The target is an SCP domain-containing protein from Deinococcus, or possibly one domain of it.

Target sequence: MTRIPTSPRLLGSLLLTCTLLLTACGGGGTPAPHQQDDQGAGPAPTAAEARMLQAVNAARATARQCQGKDFAAAPALAWNGLLGKAARAHAQDMAAHNYFDHVSPDGKTLKNRAEAAGYTDWKRLGENIAAGYSDTEIAEAMAGWLASKTGHCEALMDPAYKEVGFGYAPATGGQYSAYWVQDFGSR

Starting nanobody binder, numbered sequentially along the chain: QVQLVESGGGLVQAGGTLKLSCAASGSISNIYTMAWYRQAPGKQRELVASITSGGTTKYADSVKGRFTISKDNAENTLYLRMNSLKPEDTAVYYCKADWSTRNSVEKYWGQGTQVTVSS

Structure prediction before any mutation:
């Protein structure tokens, strides 16, 4: 899904107050506010990836329609560092080689990247990609995926997924200024 | 979505023959590999045989020369012909399908069929 240029009015009115929930460290004897912990192998999420996780789980927490089909609220996804490695690799490859596709120019697929990252014995994998949204435009990327006619909303709302990894890569000199990848999985 | 239903299991004497079937239905055009796995009590599930959409087969060493995997594309059915059965072939046999699109992949399993080989 690609960013479409819009009128100045559309751009100027987007309030970033879209969901500040995760920063709500209330209550005194609070648990550690964040764990980079994914319970498994692989790196912890970056700050941008953690914000994307919040946005995805906020979207999943509410029943909604995707292209007229009803989806119940779905359980929150857990960060998986191996899926994060796969997602980062694909975002970086798209930025470095100036393309926008689930399949790399050398023929690598989501399955190839997940397994190369060590995410094996999976039952189900899925992927959303977006181009032209920076790491401060997560709400805009999410709105595009949720409004999509080509299966992105359905992937976000799918209750079969249990975990997720994200990748973000800025780019220079190519068609798009940045890339996002969401890699969903269950085992 | 894909549904897999196994049949053809049962009790057989050592040295006997069985033919297992796995009927596939649903979104089957995206299946790229089908396989038989088995699990004996207390053991891990292990690959028995696989066949790709292009017809390439693979067998576990323990069954080579005795078992034959095949598929009937008109009936969307996977088969396992098991000859020269041994007591160690006793297990629940599971059908598996590997399914893909450009942006997602999924593994489907049947419920299994019991094979018991008596000595």
């Amino acid at each position: 899904m690609t960013r479409i240029p819009t009128s100045p009015r559309l751009l100027g009115s987007l309030l970033l107050t879209c969901t500040l929930l995760l920063t709500a460290c209330g209550g005194g004897g609070t648990p550690a506010p964040h764990q980079q912990d994914d319970q498994g192998a692989g790196p912890a999420p970056t700050a941008a990836e953690a914000r994307m996780l919040q946005a995805v789980n906020a979207a999943r927490a509410t029943a909604r329609q995707c292209q007229g089909k009803d989806f119940a609220a779905a359980p929150a996804l857990a960060w998986n560092g191996l899926l994060g490695k796969a997602a980062r690799a694909h975002a970086q490859d798209m930025a470095a080689h100036n393309y926008f596709d689930h399949v790399s120019p050398d023929g690598k697929t989501l399955k190839n990247r997940a397994e190369a990252a060590g995410y094996t014995d999976w039952k189900r994998l899925g992927e959303n990609i977006a181009a032209g949204y920076s790491d401060t435009e997560i709400a805009e990327a999410m709105a595009g995926w949720l409004a999509s006619k080509t299966g992105h909303c359905e992937a976000l709302m799918d209750p079969a997924y249990k975990e997720v990894g994200f990748g973000y890569a800025p780019a220079t000199g190519g068609q798009y200024s940045a890339y996002w990848v969401q890699d969903f999985g269950s085992r | 979505q894909v549904q897999l239903v196994e049949s053809g299991g049962g009790l057989v004497q050592a040295g006997g023959t069985l033919k297992l079937s796995c009927a596939a239905s649903g979104s089957i055009s995206n299946i790229y590999t089908m396989a038989w796995y088995r699990q004996a009590p207390g053991k891990q599930r292990e690959l028995v045989a696989s066949i790709t959409s292009g017809g390439t087969t693979k067998y576990a060493d323990s069954v080579k020369g005795r078992f034959t995997i095949s598929k009937d594309n008109a009936e969307n059915t996977l088969y396992l012909r098991m000859n020269s059965l041994k007591p160690e072939d006793t297990a629940v046999y599971y059908c598996k399908a590997d399914w893909s699109t450009r942006n997602s992949v999924e593994k489907y399993w049947g419920q299994g069929t019991q094979v018991t080989v008596s000595s």

All structures and binding outcomes here are computed by a model rather than measured.

Is Tyr32→Ser, in the binder's CDR1, predicted to strengthen binding to the target?

Prediction: Yes, it strengthens binding. The starting nanobody cannot be placed on the target with confidence, and Ser32 makes no consistent contact, so the contacts leave the gain unexplained. This mutant becomes the working design.

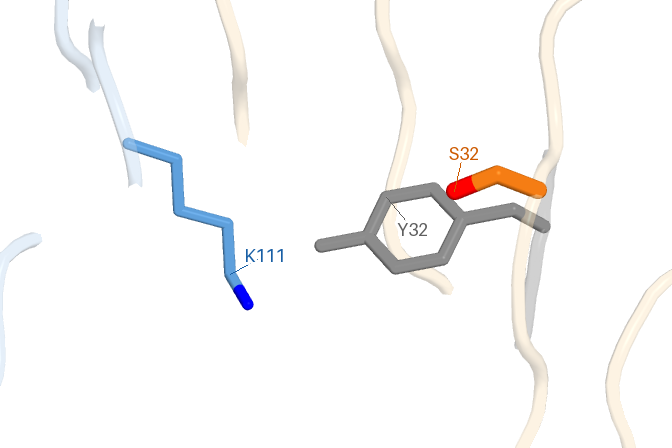
Tyr32→Ser with target Lys111, showing the old side chain in gray, the new one in orange and the target in blue. In every panel, a dashed line is a polar contact in that particular model; the text follows the consensus of the predictions, so the two can differ.

Would the CDR3 mutant Ser104→Phe be expected to bind better or worse than the working design?

Prediction: Much better. Serine only grazes the target's Leu110, Leu125, Gly126 and Tyr161, whereas phenylalanine rests against Arg124 on a target strand. Binder Arg102 also gains contact with target Val103. A flat ring probably suits arginine's long chain and planar tip. Phe104 is kept.

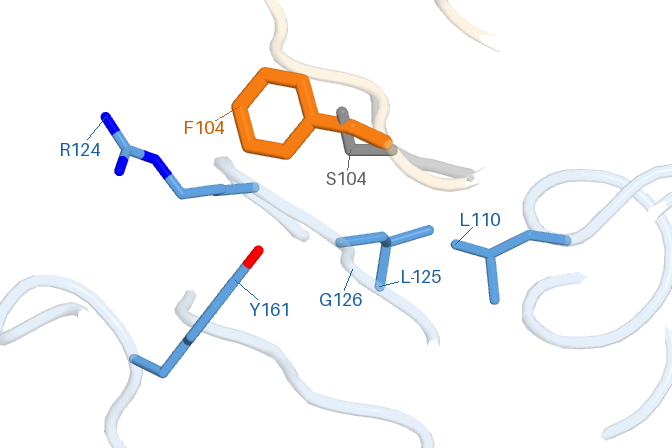
Ser104→Phe with target Leu110, Arg124, Leu125, Gly126 and Tyr161.

Is Val105→Lys, in CDR3, predicted to improve on the working design?

Prediction: No, it is a large step backward. Valine sits against the target's Trp122 and Leu125, with a backbone hydrogen bond to the latter. Lysine keeps these contacts and reaches target Leu110 and Lys111, but the pose shifts and binder Asp98 loses its salt bridge to Lys111. A positive charge probably fits poorly among nonpolar groups and beside another lysine. Val105 stays.

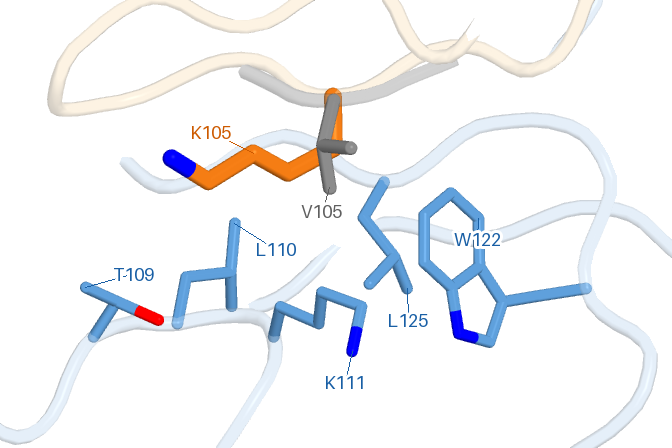
Val105→Lys with target Thr109, Leu110, Lys111, Trp122 and Leu125.

What is the verdict on Asn103→Ser together with Phe104→Tyr in CDR3: a help, a hindrance or neither for modelled binding?

Prediction: A help. Like asparagine, Ser103 lies against target His102 and forms a backbone hydrogen bond with target Glu127. Tyr104 retains the ring's contact with target Arg124 and adds target Tyr161, while binder Glu106 now also meets Arg124. The broader packing may account for the gain, but neither mutation can be credited alone. Both are carried forward.

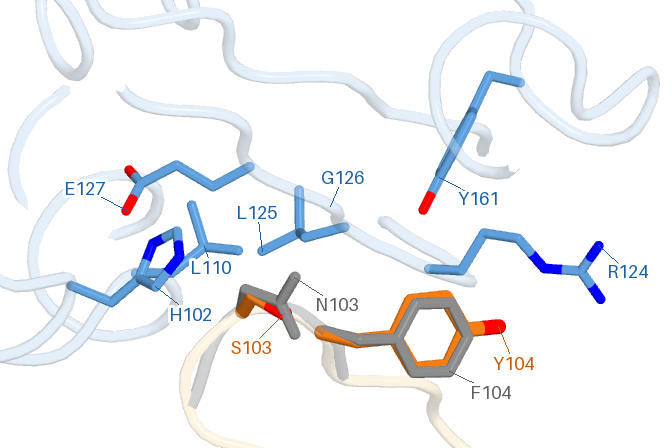
Asn103→Ser and Phe104→Tyr with target His102, Leu110, Arg124, Leu125, Gly126, Glu127 and Tyr161.

How is Asp98→Gly, in CDR3, expected to affect affinity: enhancing, reducing or neutral?

Prediction: Strongly affinity-reducing. Aspartate forms a salt bridge with Lys111 on a target helix. Glycine has no side chain to offer, and the model finds no reliable pose for the mutant. The charge pair probably helps anchor the loop, though glycine's flexibility may also hurt. Asp98 is retained.

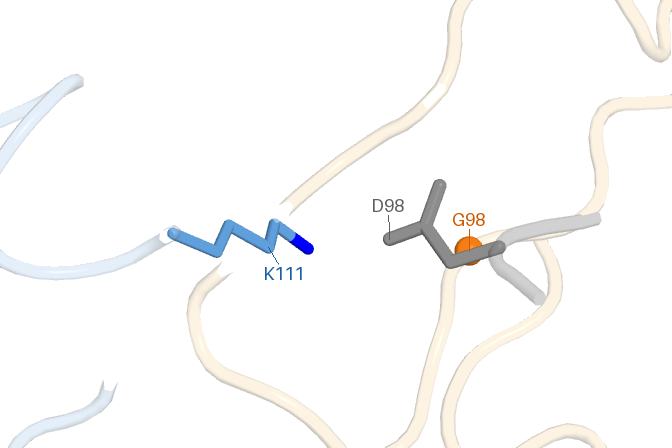
Asp98→Gly with target Lys111, the mutant overlaid on the earlier design's pose.

Does Lys107→Met, in CDR3, strengthen predicted binding?

Prediction: No, binding gets much weaker. Both residues touch target Trp122 and bond through the backbone to target Lys123, and methionine also leans on Lys123. Binder Tyr104 gains a hydrogen bond to target Arg124, while binder Glu106 stops packing there and binder Lys96 is no longer near the like-charged target Lys111. These mixed changes do not readily explain so large a drop. Lys107 remains.

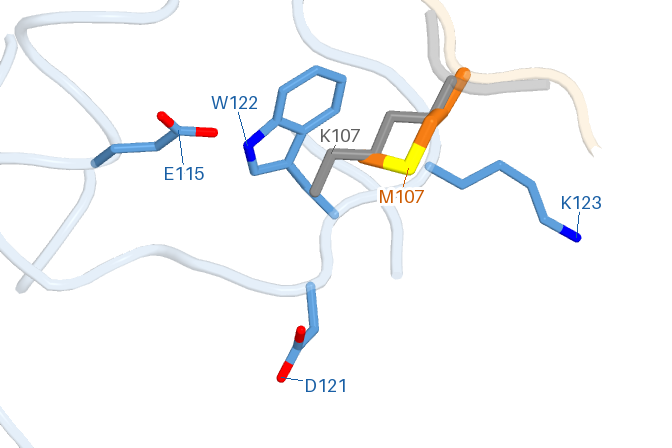
Lys107→Met with target Glu115, Asp121, Trp122 and Lys123.

Would the Tyr104→Trp mutant be expected to bind better or worse than the working design?

Prediction: Much worse. Tyrosine packs against the target's Arg124 and Tyr161, but tryptophan only brushes Leu110, Leu125, Gly126 and Tyr161, much as serine did. Binder Lys96 also leaves the vicinity of target Lys111. The double ring may be too bulky to settle against Arg124, so being aromatic seems insufficient. Tyr104 stays.

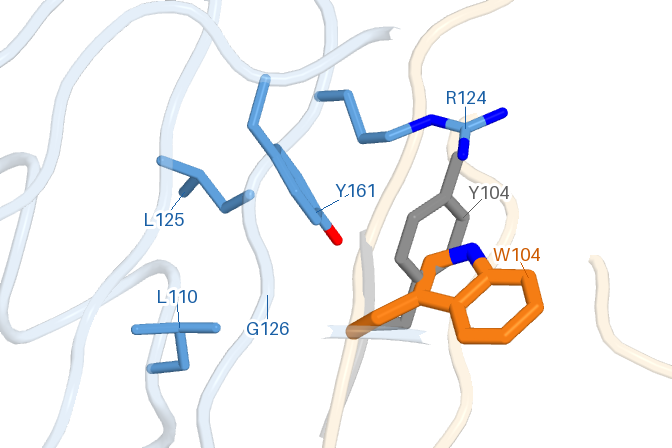
Tyr104→Trp with target Leu110, Arg124, Leu125, Gly126 and Tyr161.

Is Ser103→Asp predicted to be an improvement on the working design?

Prediction: No, a step backward. Aspartate preserves the contact with target His102 and the backbone bond to target Glu127, and binder Tyr104 gains a hydrogen bond to target Arg124. No lost contact explains the decline, but a negative charge may be unwelcome near Glu127, where serine and asparagine are neutral. Ser103 is kept.

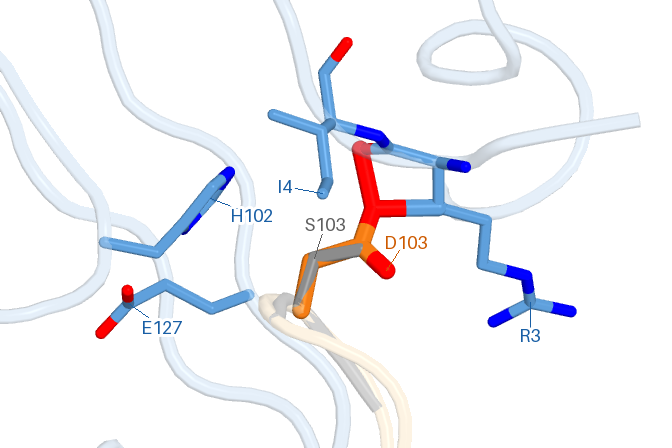
Ser103→Asp with target Arg3, Ile4, His102 and Glu127.

Is Tyr104→Glu a help, a hindrance or neither for modelled binding?

Prediction: A major hindrance. Glutamate replaces the ring's packing on target Arg124 and Tyr161 with a salt bridge to Arg124. Meanwhile, binder Asp98 loses its bridge to target Lys111, binder Lys96 moves away from that lysine, and binder Val105 no longer rests on target Leu125. The new charge pair apparently cannot replace a ring that helps seat the loop. The working design is unchanged.

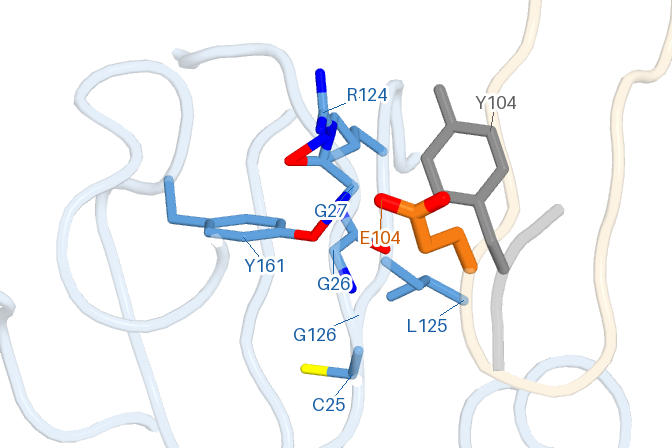
Tyr104→Glu with target Cys25, Gly26, Gly27, Arg124, Leu125, Gly126 and Tyr161.

Which category fits the predicted effect of Tyr104→Asp: affinity-enhancing, affinity-reducing or affinity-neutral?

Prediction: Sharply affinity-reducing. The ring that lay against target Arg124 and Tyr161 is gone, and no dependable pose emerges. Aspartate carries glutamate's charge on a shorter chain, and its result likewise suggests that shape matters more here than opposite charge. Tyrosine is retained.

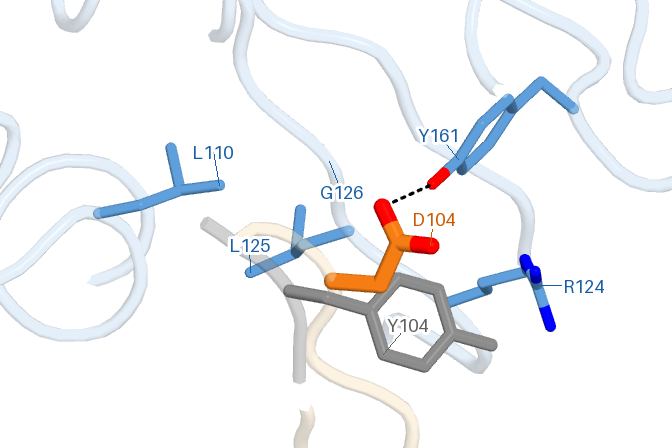
Tyr104→Asp with target Leu110, Arg124, Leu125, Gly126 and Tyr161.

Are Arg102→Glu and Val105→Ile, made together in CDR3, expected to strengthen binding?

Prediction: No, binding gets far weaker, and the mutant's placement is uncertain. In the working design, Arg102 forms a salt bridge with Asp101 and touches Val103 in a target loop, while Val105 sits against target Trp122 and Leu125. Glutamate could repel Asp101, and isoleucine could crowd its neighbours, but their effects cannot be separated. Neither is adopted.

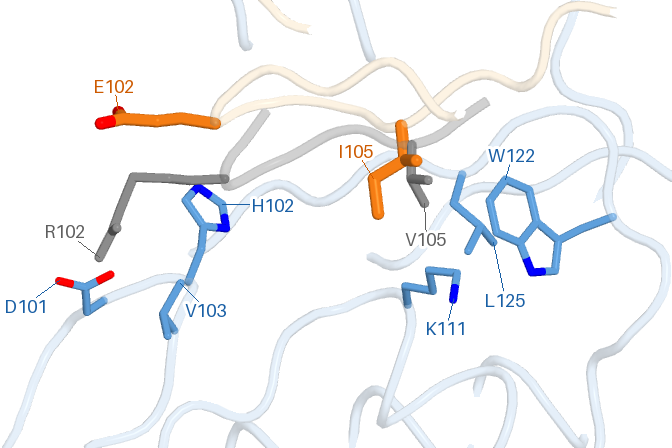
Arg102→Glu and Val105→Ile with target Asp101, His102, Val103, Lys111, Trp122 and Leu125.

Would the CDR1 mutant Thr33→Asp be expected to bind better or worse than the working design?

Prediction: Better. Threonine has no consistent partner on the target, whereas aspartate forms a salt bridge with target Lys111. Binder Asp98, already paired with that lysine, now packs against it as well. A second carboxylate probably secures this positive group more firmly. Asp33 joins the working design.

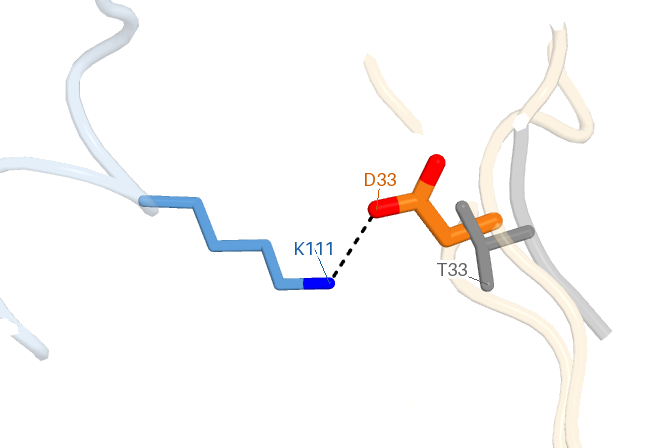
Thr33→Asp with target Lys111.

Is the CDR3 double mutant Arg102→Ser and Glu106→Tyr predicted to improve on the working design?

Prediction: No, it is a long step backward, with no trustworthy pose. Arg102 pairs with target Asp101 and lies against target His102 and Val103, while Glu106 both packs and forms a salt bridge with target Arg124. The neutral replacements remove both charge pairs, a plausible cause, although either mutation could dominate. Arg102 and Glu106 stay.

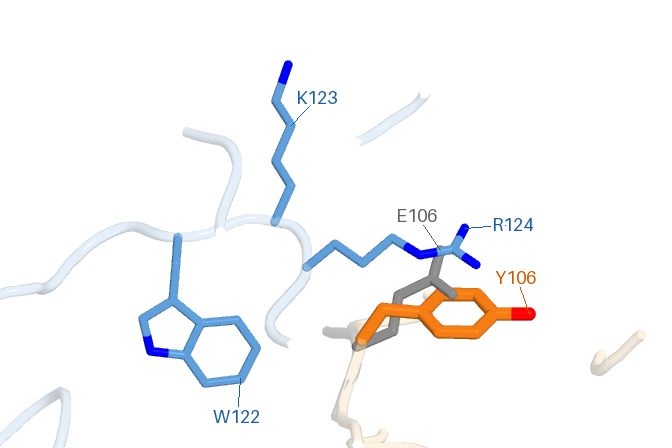
Glu106→Tyr with target Trp122, Lys123 and Arg124.

What is the verdict on Asp98→Tyr for modelled binding: a help, a hindrance or neither?

Prediction: A hindrance. Tyrosine still packs against target Lys111 and adds target Trp122, but cannot form aspartate's salt bridge. Binder Asp33 loses its own bridge to Lys111, and binder Lys96 is no longer nearby. Together with the glycine mutant, this suggests that position 98 needs its negative charge more than extra surface. Asp98 remains.

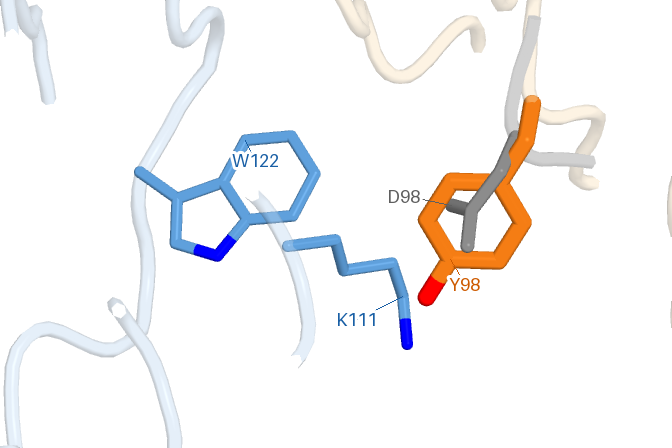
Asp98→Tyr with target Lys111 and Trp122.

Is Tyr104→Pro expected to be affinity-enhancing, affinity-reducing or affinity-neutral?

Prediction: Strongly affinity-reducing. Tyrosine rests on target Arg124 in the working design, while the proline mutant cannot be positioned reliably. Proline lacks the aromatic face and may also distort the backbone between binder residues 103 and 105, both of which hydrogen-bond to the target. Tyr104 is kept.

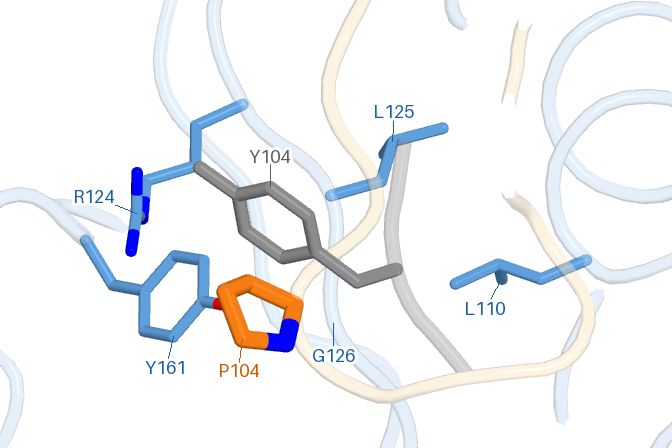
Tyr104→Pro with target Leu110, Arg124, Leu125, Gly126 and Tyr161.

The best design overall carries Tyr32→Ser, Thr33→Asp, Asn103→Ser and Ser104→Tyr, the last reached by way of phenylalanine. It is predicted to bind far better than the starting nanobody, with a confidently modelled interface.

Final sequence: QVQLVESGGGLVQAGGTLKLSCAASGSISNISDMAWYRQAPGKQRELVASITSGGTTKYADSVKGRFTISKDNAENTLYLRMNSLKPEDTAVYYCKADWSTRSYVEKYWGQGTQVTVSS

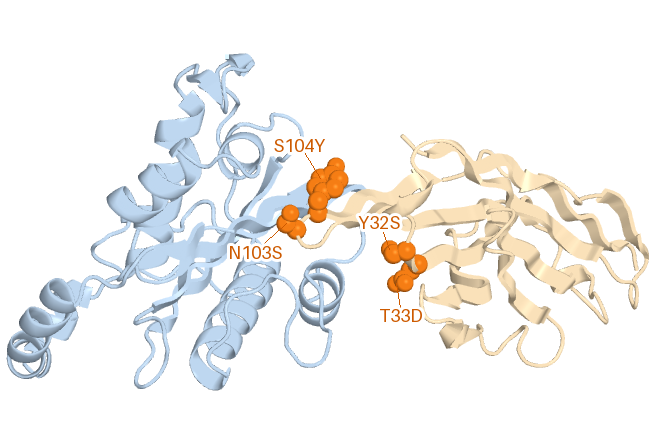
The final complex, with the target in pale blue, the binder in pale orange and side chains that differ from the start as orange spheres.

For this target, the predictions favor a CDR3 that runs along an exposed strand region, with backbone hydrogen bonds from binder positions 103, 105 and 107 to target Glu127, Leu125 and Lys123, respectively. Along that stretch they favor a small neutral residue at 103, a single aromatic ring (tyrosine or phenylalanine) at 104 against target Arg124, and a compact nonpolar valine at 105 against target Trp122 and Leu125. Lysine at 107 and serine at 32 are also preferred, for reasons the contacts leave unclear.

Around this core, the predictions favor complementary charges, above all binder Asp33 and Asp98 at target Lys111. Binder Arg102 pairs with target Asp101 and binder Glu106 with target Arg124, though both were changed only in double mutants.

The predictions argue against removing the charge at 98 or 107, adding an acid at 103, placing lysine at 105, or filling 104 with serine, tryptophan, proline or an acid. A new contact is not enough in itself, since several mutants gain one, lose others and are predicted to bind worse.